# A nanobody on the strands of a histidine kinase

An arginine on one of the target's strands meets the starting nanobody in three ways: through a salt bridge, through packing with aromatic rings, and through a hydrogen bond to its backbone. The target is a histidine kinase from Megasphaera, possibly just one domain of it. Every structure and outcome described here is computed, and none is measured.

Target sequence: MNTKAEKFKAYIDKVDPKAFTVNEMKDDERHSVAFQSGIEVKGQRLPFLVLIDDSIYVMLRIFVATGVVNDGNKAAIYDFINQGNKEYKVFKFYISDNGDIVLDICLPATDDAFDPQLVDAMIRQVAYPYLNDNLTSILEKV

Starting nanobody: QVQLVESGGGLVQVGGSLRLSCVVSGSDDDLFWMGWYRQAPGKRREMVADIFSDDFTNYAGSVKGRFTISRDNAKKTSYLQMNNVKPEDTGVYYCRLLQLFDYWGQGTQVTVSS

In silico complex, binder last:
Amino acid sequence: MNTKAEKFKAYIDKVDPKAFTVNEMKDDERHSVAFQSGIEVKGQRLPFLVLIDDSIYVMLRIFVATGVVNDGNKAAIYDFINQGNKEYKVFKFYISDNGDIVLDICLPATDDAFDPQLVDAMIRQVAYPYLNDNLTSILEKV
Amino acid sequence: QVQLVESGGGLVQVGGSLRLSCVVSGSDDDLFWMGWYRQAPGKRREMVADIFSDDFTNYAGSVKGRFTISRDNAKKTSYLQMNNVKPEDTGVYYCRLLQLFDYWGQGTQVTVSS
């Protein structure tokens, strides 16, 4: 397990040991680890990953809706997610090749600078409030 | 290497039932999230249902009340029970595993006939 992933796991084990399931690829060159969970918003549970490897990037990935984007709703969804990208400094909000609506938050950090509490803060203080305010509006466009 | 294999597809009469299976090989880890999708000819792949490792489920409105997703972690398998099938349920059904990588099965054909 890479250094940042070890720090994040130690943090989670202290504060909420059941919050994530951990997936580590044994043969991966970058020693990638996925911390897997769900965000419960407005009666929905959204798949949610914290992706950590040997790079200086920690990626929070939230699948806001999966397999829902088509030619009939794409333009409205683009307009909506573009506004989110404009308003929030850390958002990479996009439509995947699989028709998923994905919200990524990337946290650059070296091993020494990595703060697991900052990851938790991005989830609790940025992603969740945004989704709590906007998820219903997003799903109306689907 | 992680592989997903769907089975259980075939011909089923309108109003009938069919059970699909998706077996994951090449992973010893708990299967956090698995999804079922379908693709009719000339349409985009659409979500049918998903399930989390604690058995929390989501369904597309078009199948809610008729389809049931389940899992057996010991067998590394997800199931899709399709009841009261309709002609619009015809398509290729794919399972999906979301982990570090996004894994898909090769699909199993379901054909609903009258």

Numbering is sequential along each chain and follows no antibody scheme. Target residues are marked as such, and all others belong to the nanobody. Each candidate is built on, and compared with, the working design, meaning the best one so far.

## CDR1 and its neighbours

What do Asp28Pro, Phe101Leu and Tyr103Arg do together? Asp28 grazes target Lys26, while Phe101 packs against target Met25 and Tyr103 brushes it.

Prediction: The set is predicted to be deleterious and is dropped. Pro28 grazes target Asn23, but neither Leu101 nor Arg103 keeps a steady contact. Asp29 and Gln99 also lose their hold on target Asn23. Uncovering the methionine may be costly, though the three effects cannot be separated.

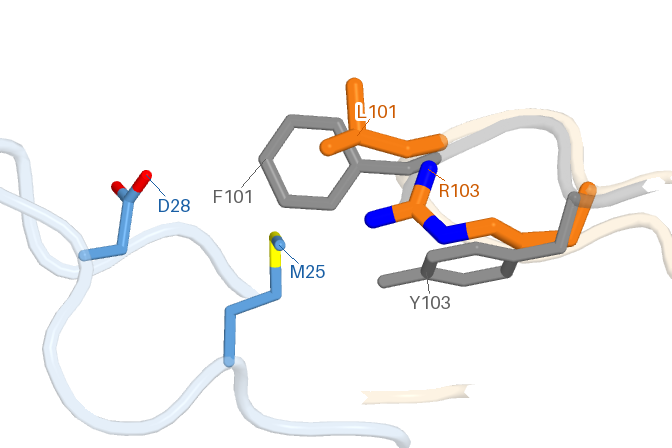
Phe101Leu and Tyr103Arg near target Met25 and Asp28, with old side chains in gray, new ones in orange and target residues in blue. Here and below, any dashes link polar atoms that lie close in one sampled model; only those that persist from model to model count as bonds in the text.

What follows from Phe32Asn alone? The CDR1 phenylalanine lies against target Gln36 and Ser37.

Prediction: This mutation is predicted to be beneficial and enters the working design. Asn32 packs against target Thr21 and Gln36, hydrogen bonding to the threonine and to the glutamine's backbone. Asp29 gains a bond to the backbone of target Glu24, and Phe52 reaches target Gly38. A small amide probably suits this polar patch because it can pair with groups that a phenyl ring only covers.

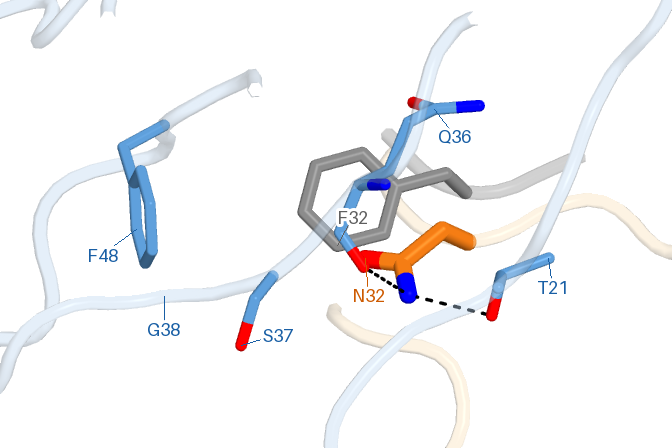
Phe32Asn beside target Thr21, Gln36, Ser37 and Gly38.

## Around target Arg45 and Pro47

How does the interface respond to Phe52Trp, Phe56Tyr and Leu98Phe? Phe52 rests on target Gly38, Arg45 and Pro47, and Phe56 on the same arginine. Leu98 packs against target Pro47 and Phe63, and its backbone bonds to target Gln36.

Prediction: The combination is predicted to be strongly deleterious and is discarded. No reliable binding pose emerges. All three side chains grow, so crowding is a plausible cause.

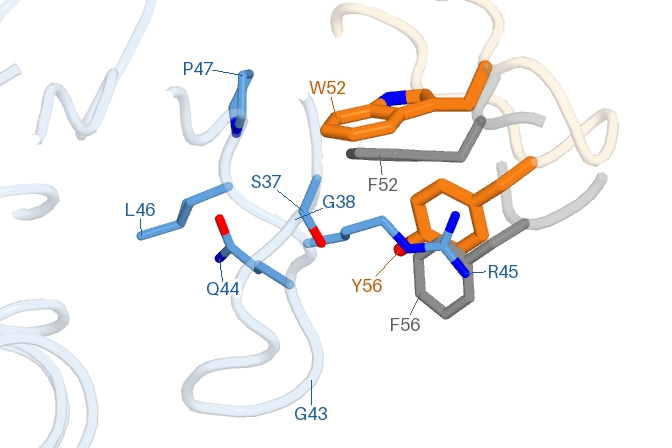
Phe52Trp and Phe56Tyr near target Gly38, Arg45 and Pro47.

What about Trp33Tyr with Tyr103Ser? Trp33 sits on target Pro47, and Tyr103 only skims target Met25.

Prediction: The pair is predicted to be beneficial, and both mutations carry forward. Tyr33 still covers the proline, as aromatic rings often do, while Ser103 has no stable partner. Asn32 loses its hydrogen bonds to target Thr21 and the Gln36 backbone, so the contacts do not explain the gain.

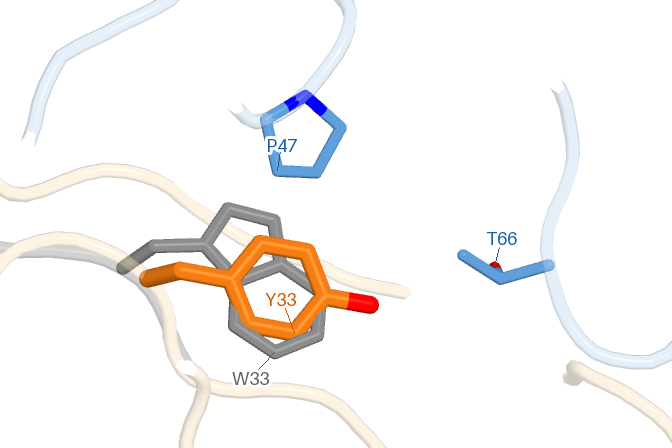
Trp33Tyr with target Pro47 and Thr66.

How do Asn32Tyr and Asp54Ala fare? Asn32 now packs on target Gln36 and bonds to the backbone of target Ser37. Asp54 forms the salt bridge with target Arg45.

Prediction: A strongly deleterious effect is predicted, and neither is kept. The nanobody cannot be placed with confidence. Added bulk at position 32 and the loss of the arginine's charge partner could each contribute.

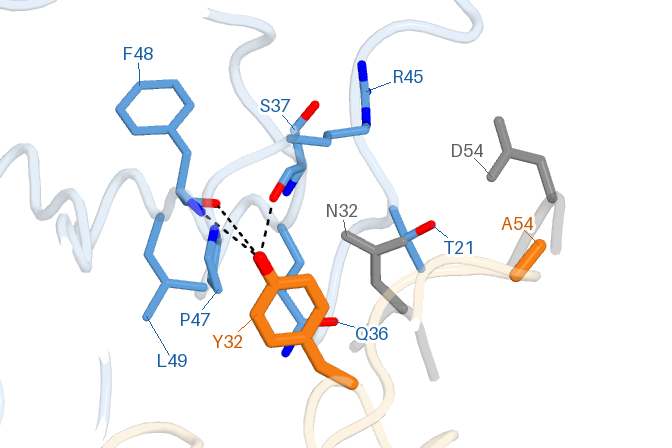
Asn32Tyr and Asp54Ala near target Thr21, Gln36, Ser37 and Arg45.

## CDR3 and the adjoining loops

What happens with Tyr33Phe, Arg96Ala and Asp102Asn? Tyr33 covers target Pro47, and Arg96 makes a salt bridge with target Asp100. Asp102 hydrogen bonds to target Asn98 but lies near the like charge of that same aspartate.

Prediction: This candidate is predicted to be strongly deleterious and is set aside. Phe33 stays on the proline, and Asn102 bonds to target Asp100 and, through its backbone, to target Asn98. Ala96 holds nothing steadily, however, and the pose shifts. Despite new contacts elsewhere, Asp29 loses its bonds to target Asn23 and Glu24, and Tyr37 its bond to target Thr66. The missing salt bridge is a likely contributor.

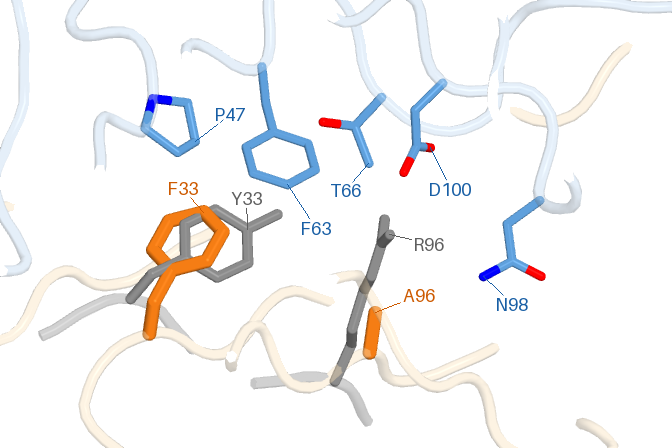
Tyr33Phe and Arg96Ala near target Pro47, Phe63, Asn98 and Asp100.

What is the effect of Asn32Glu, Ser53Asp and Leu100Lys? Asn32 contacts target Gln36 and Ser37, and Ser53 grazes target Thr21. Leu100 nestles among target Asn23, Glu24, Met25, Ser32, Val33 and Ala34, with a backbone bond to the asparagine.

Prediction: These mutations are predicted to be strongly deleterious and are not retained. The complex has no dependable pose. Three new charges arrive at once, and the lysine may be especially awkward against methionine, valine and alanine.

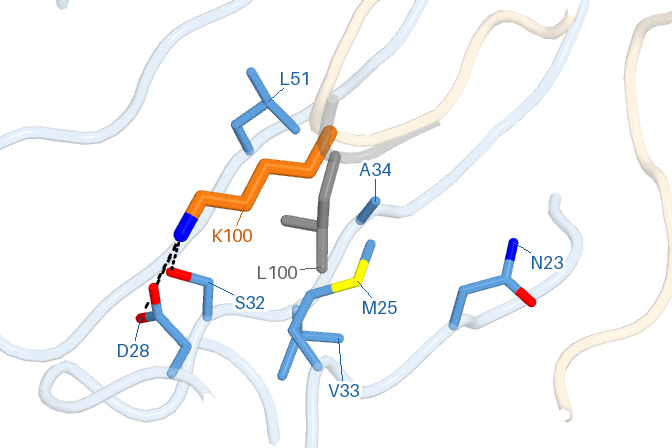
Leu100Lys among target Asn23, Met25, Ser32, Val33 and Ala34.

What do Leu31Ile, Phe52Gly and Leu100Phe bring? Leu31 brushes target Thr21, Phe52 lies on target Arg45 and Pro47, and Leu100 occupies the patch around target Met25 and Val33.

Prediction: The trio is predicted to be strongly deleterious, so the working design stands. No trustworthy pose is found. Glycine removes an entire packing surface and loosens the backbone, which makes it the leading suspect, although it is not tested alone.

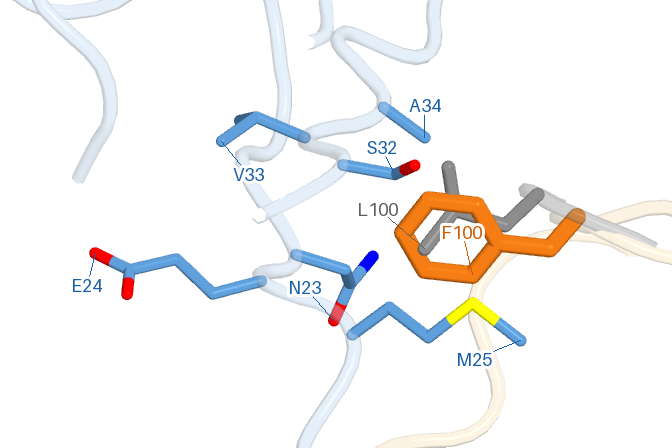
Leu100Phe beside target Asn23, Glu24, Met25, Ser32, Val33 and Ala34.

## Where CDR1 and CDR2 meet the strands

How do Asp30Ala and Phe52Gln compare? Asp30 lightly touches target Thr21, Val22 and Gln36, while Phe52 packs on target Arg45 and Pro47.

Prediction: The change is predicted to be strongly deleterious and is dropped. Again the pose is unresolved. Tryptophan, glycine and glutamine at position 52 all appear in candidates that lose the pose, suggesting a close fit for phenylalanine, but each comes with other mutations.

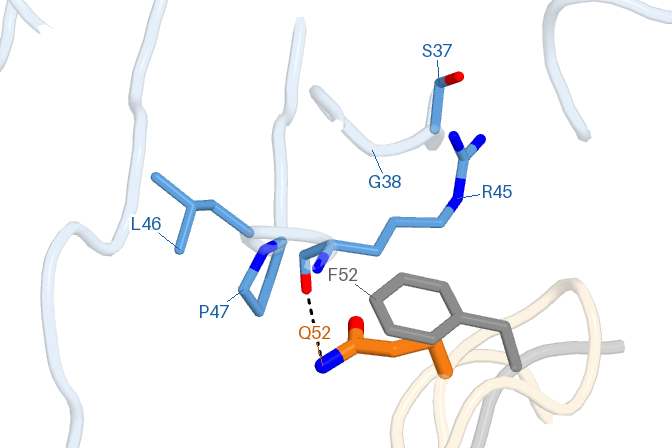
Phe52Gln near target Gly38, Arg45 and Pro47.

What results from Tyr33Trp, Thr57Ala and Ser103Tyr? Tyr33 packs on target Pro47, and neither Thr57 nor Ser103 has a steady contact.

Prediction: The set is predicted to be beneficial and becomes the working design. Trp33 covers the proline, Tyr103 skims target Met25, and Asn32 regains its bond to target Thr21. Framework Met47 adds a backbone-to-backbone bond with target Gly67, although Arg44 approaches the like-charged target Lys74.

Two of these mutations are reversions, so only Thr57Ala separates this design from the earlier Phe32Asn design, which it surpasses. Ala57 has no steady target contact, so any help is presumably indirect, perhaps through the shape of CDR2.

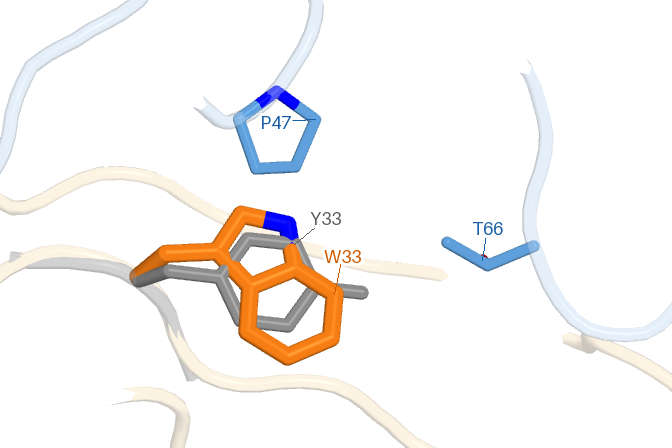
Tyr33Trp with target Pro47 and Thr66.

What do Asn32Phe, Ala57Thr and Phe101Asp do? Asn32 bonds to target Thr21 and the Gln36 backbone, Ala57 has no steady partner, and Phe101 rests on target Met25.

Prediction: They are predicted to be strongly deleterious and are left behind. Phe32 spreads over target Gln36, Ser37, Pro47 and Leu49, Thr57 stays out of contact, and Asp101 only grazes the methionine. Asp29 loses its bonds to target Asn23 and Glu24. The candidate undoes both retained mutations and puts a charge beside a nonpolar side chain, and all three changes may matter.

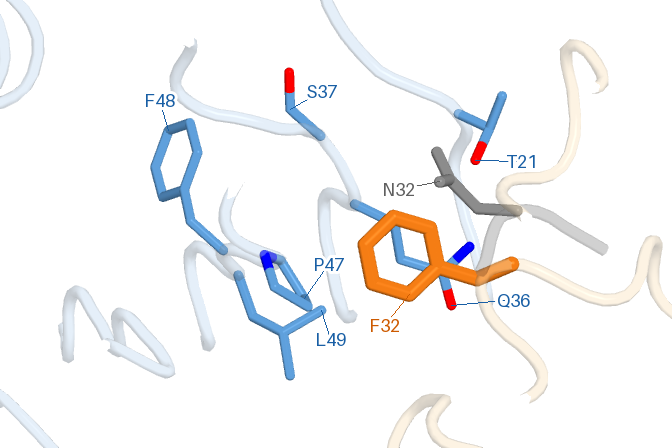
Asn32Phe near target Thr21, Gln36, Ser37, Pro47 and Leu49.

Where do Asp29Ser, Phe56Tyr and Asn58Lys lead? Asp29 hydrogen bonds to target Asn23 and the Glu24 backbone. Phe56 packs on target Arg45, and Asn58 brushes target Gln44 and Arg45.

Prediction: The outcome is predicted to be strongly deleterious, and nothing is adopted. No convincing pose forms. Serine may be too short to replace the aspartate's bonds, and lysine could repel the target arginine.

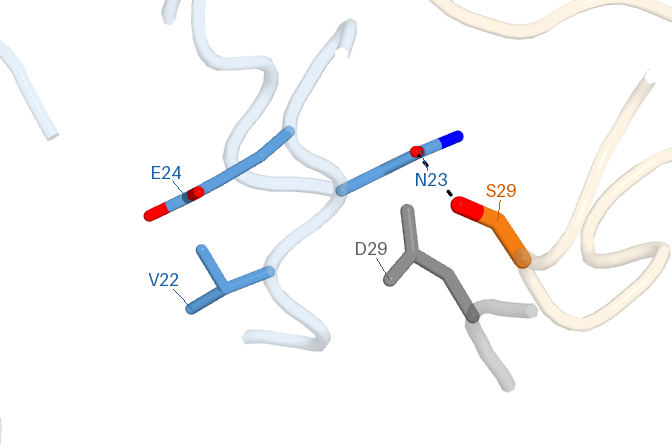
Asp29Ser beside target Val22, Asn23 and Glu24.

What does Asn32Tyr do on its own? The asparagine packs against, and hydrogen bonds with, target Thr21 and Gln36.

Prediction: This single mutation is predicted to be strongly deleterious, and Asn32 stays. Tyr32 packs on target Gln36, Ser37, Pro47 and Leu49 and bonds to the backbones of target Ser37 and Phe48. However, the Thr21 contact disappears, Asp29 loses its bond to target Glu24, and Phe52 leaves target Gly38. A ring here seems to make its own contacts at its neighbours' expense, as the phenylalanine designs also suggest.

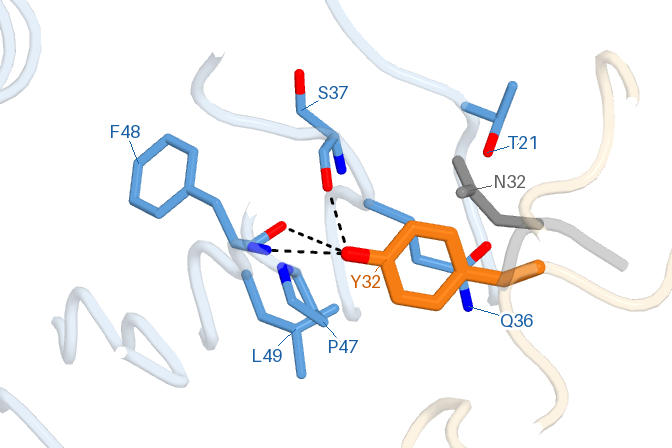
Asn32Tyr near target Thr21, Gln36, Ser37, Pro47, Phe48 and Leu49.

## The CDR2 and CDR3 contacts

How do Ser27Lys, Phe56Asn and Asp102Gly play out? Ser27 grazes target Asn23, Phe56 lies on target Arg45, and Asp102 bonds to target Asn98 near target Asp100.

Prediction: Together they are predicted to be strongly deleterious and are discarded. The binding pose becomes uncertain. Losing both a ring against the arginine and a hydrogen-bonding side chain may outweigh any relief of charge repulsion.

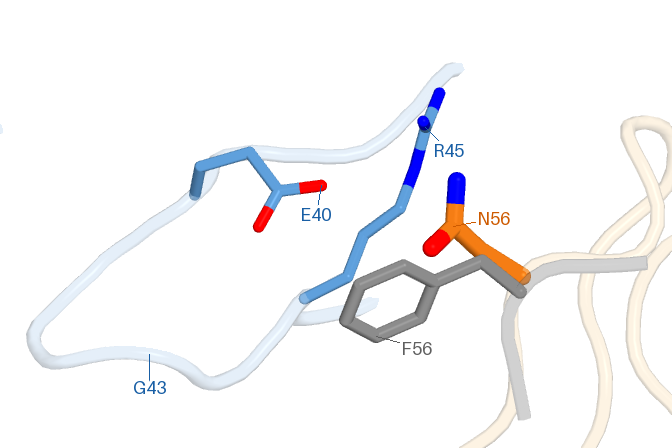
Phe56Asn near target Glu40, Gly43 and Arg45.

What comes of Asn58Val with Arg96Asn? Asn58 lightly touches target Gln44 and Arg45, and Arg96 pairs with target Asp100.

Prediction: This pair is predicted to be strongly deleterious and is not kept. No pose can be assigned reliably. Asparagine, like alanine earlier, lacks the reach and charge for the salt bridge. That points to Arg96, although neither replacement is tested alone.

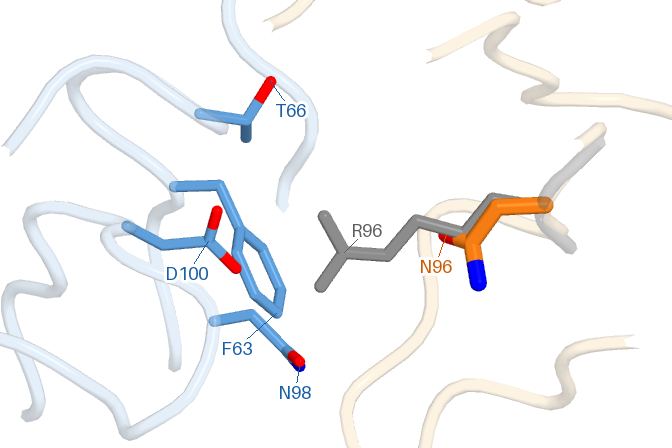
Arg96Asn laid onto the earlier design's pose, near target Phe63, Thr66, Asn98 and Asp100.

What does Leu100Tyr do by itself? Leu100 packs on target Glu24, Met25, Ser32, Val33 and Ala34, and its backbone bonds to target Asn23.

Prediction: The mutation is predicted to be neutral, and the working design keeps leucine. Tyr100 preserves the backbone bond and most of the packing, trading target Glu24 for target Leu51. The patch apparently accepts a ring, so size at position 100 is unlikely to explain the earlier result with Leu100Phe and Phe52Gly.

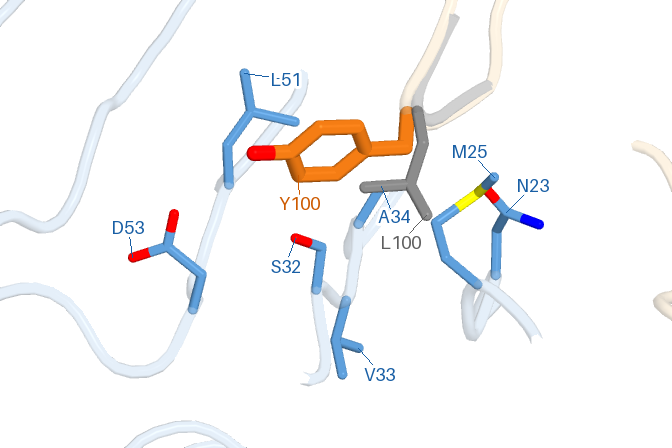
Leu100Tyr among target Asn23, Met25, Ser32, Val33, Ala34 and Leu51.

## The whole interface

The best design overall carries Phe32Asn and Thr57Ala. It is predicted to be far better than the starting nanobody, and its interface is modelled with confidence.

Final sequence: QVQLVESGGGLVQVGGSLRLSCVVSGSDDDLNWMGWYRQAPGKRREMVADIFSDDFANYAGSVKGRFTISRDNAKKTSYLQMNNVKPEDTGVYYCRLLQLFDYWGQGTQVTVSS

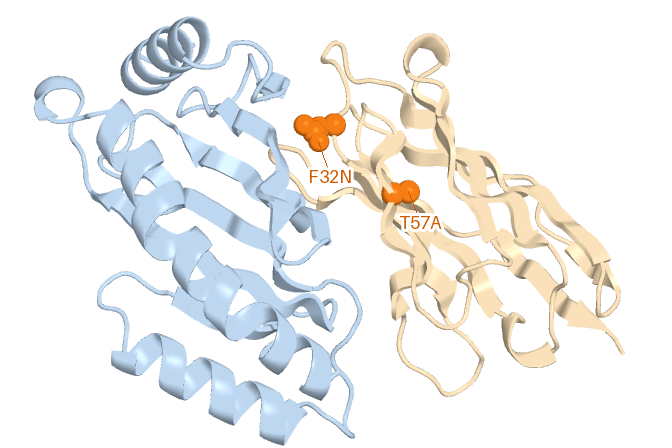
The final complex, with the target in pale blue, the nanobody in pale orange and the side chains that differ from the start as orange spheres.

The clearest preference in the predictions is for a small polar side chain at position 32, where asparagine meets target Thr21 and Gln36 and leaves Asp29 bonded to target Asn23 and Glu24. They also favor alanine over threonine at position 57, away from direct contact. Tryptophan or tyrosine at position 33 can cover target Pro47, and leucine or tyrosine at position 100 suits the patch around target Met25 and Val33.

On less direct evidence, from mutations made in groups, the predictions favor keeping Phe52, Phe56 and Asp54 around target Arg45, Arg96 opposite target Asp100, and Leu98 and Phe101 against target Phe63 and Met25. Framework Tyr37, Arg44, Met47 and Trp104 complete the modelled interface but are never varied. The predictions disfavor aromatic bulk at position 32 and, more tentatively, new charges at positions 100 and 101, removal of either CDR salt bridge, and any replacement tried for Phe52.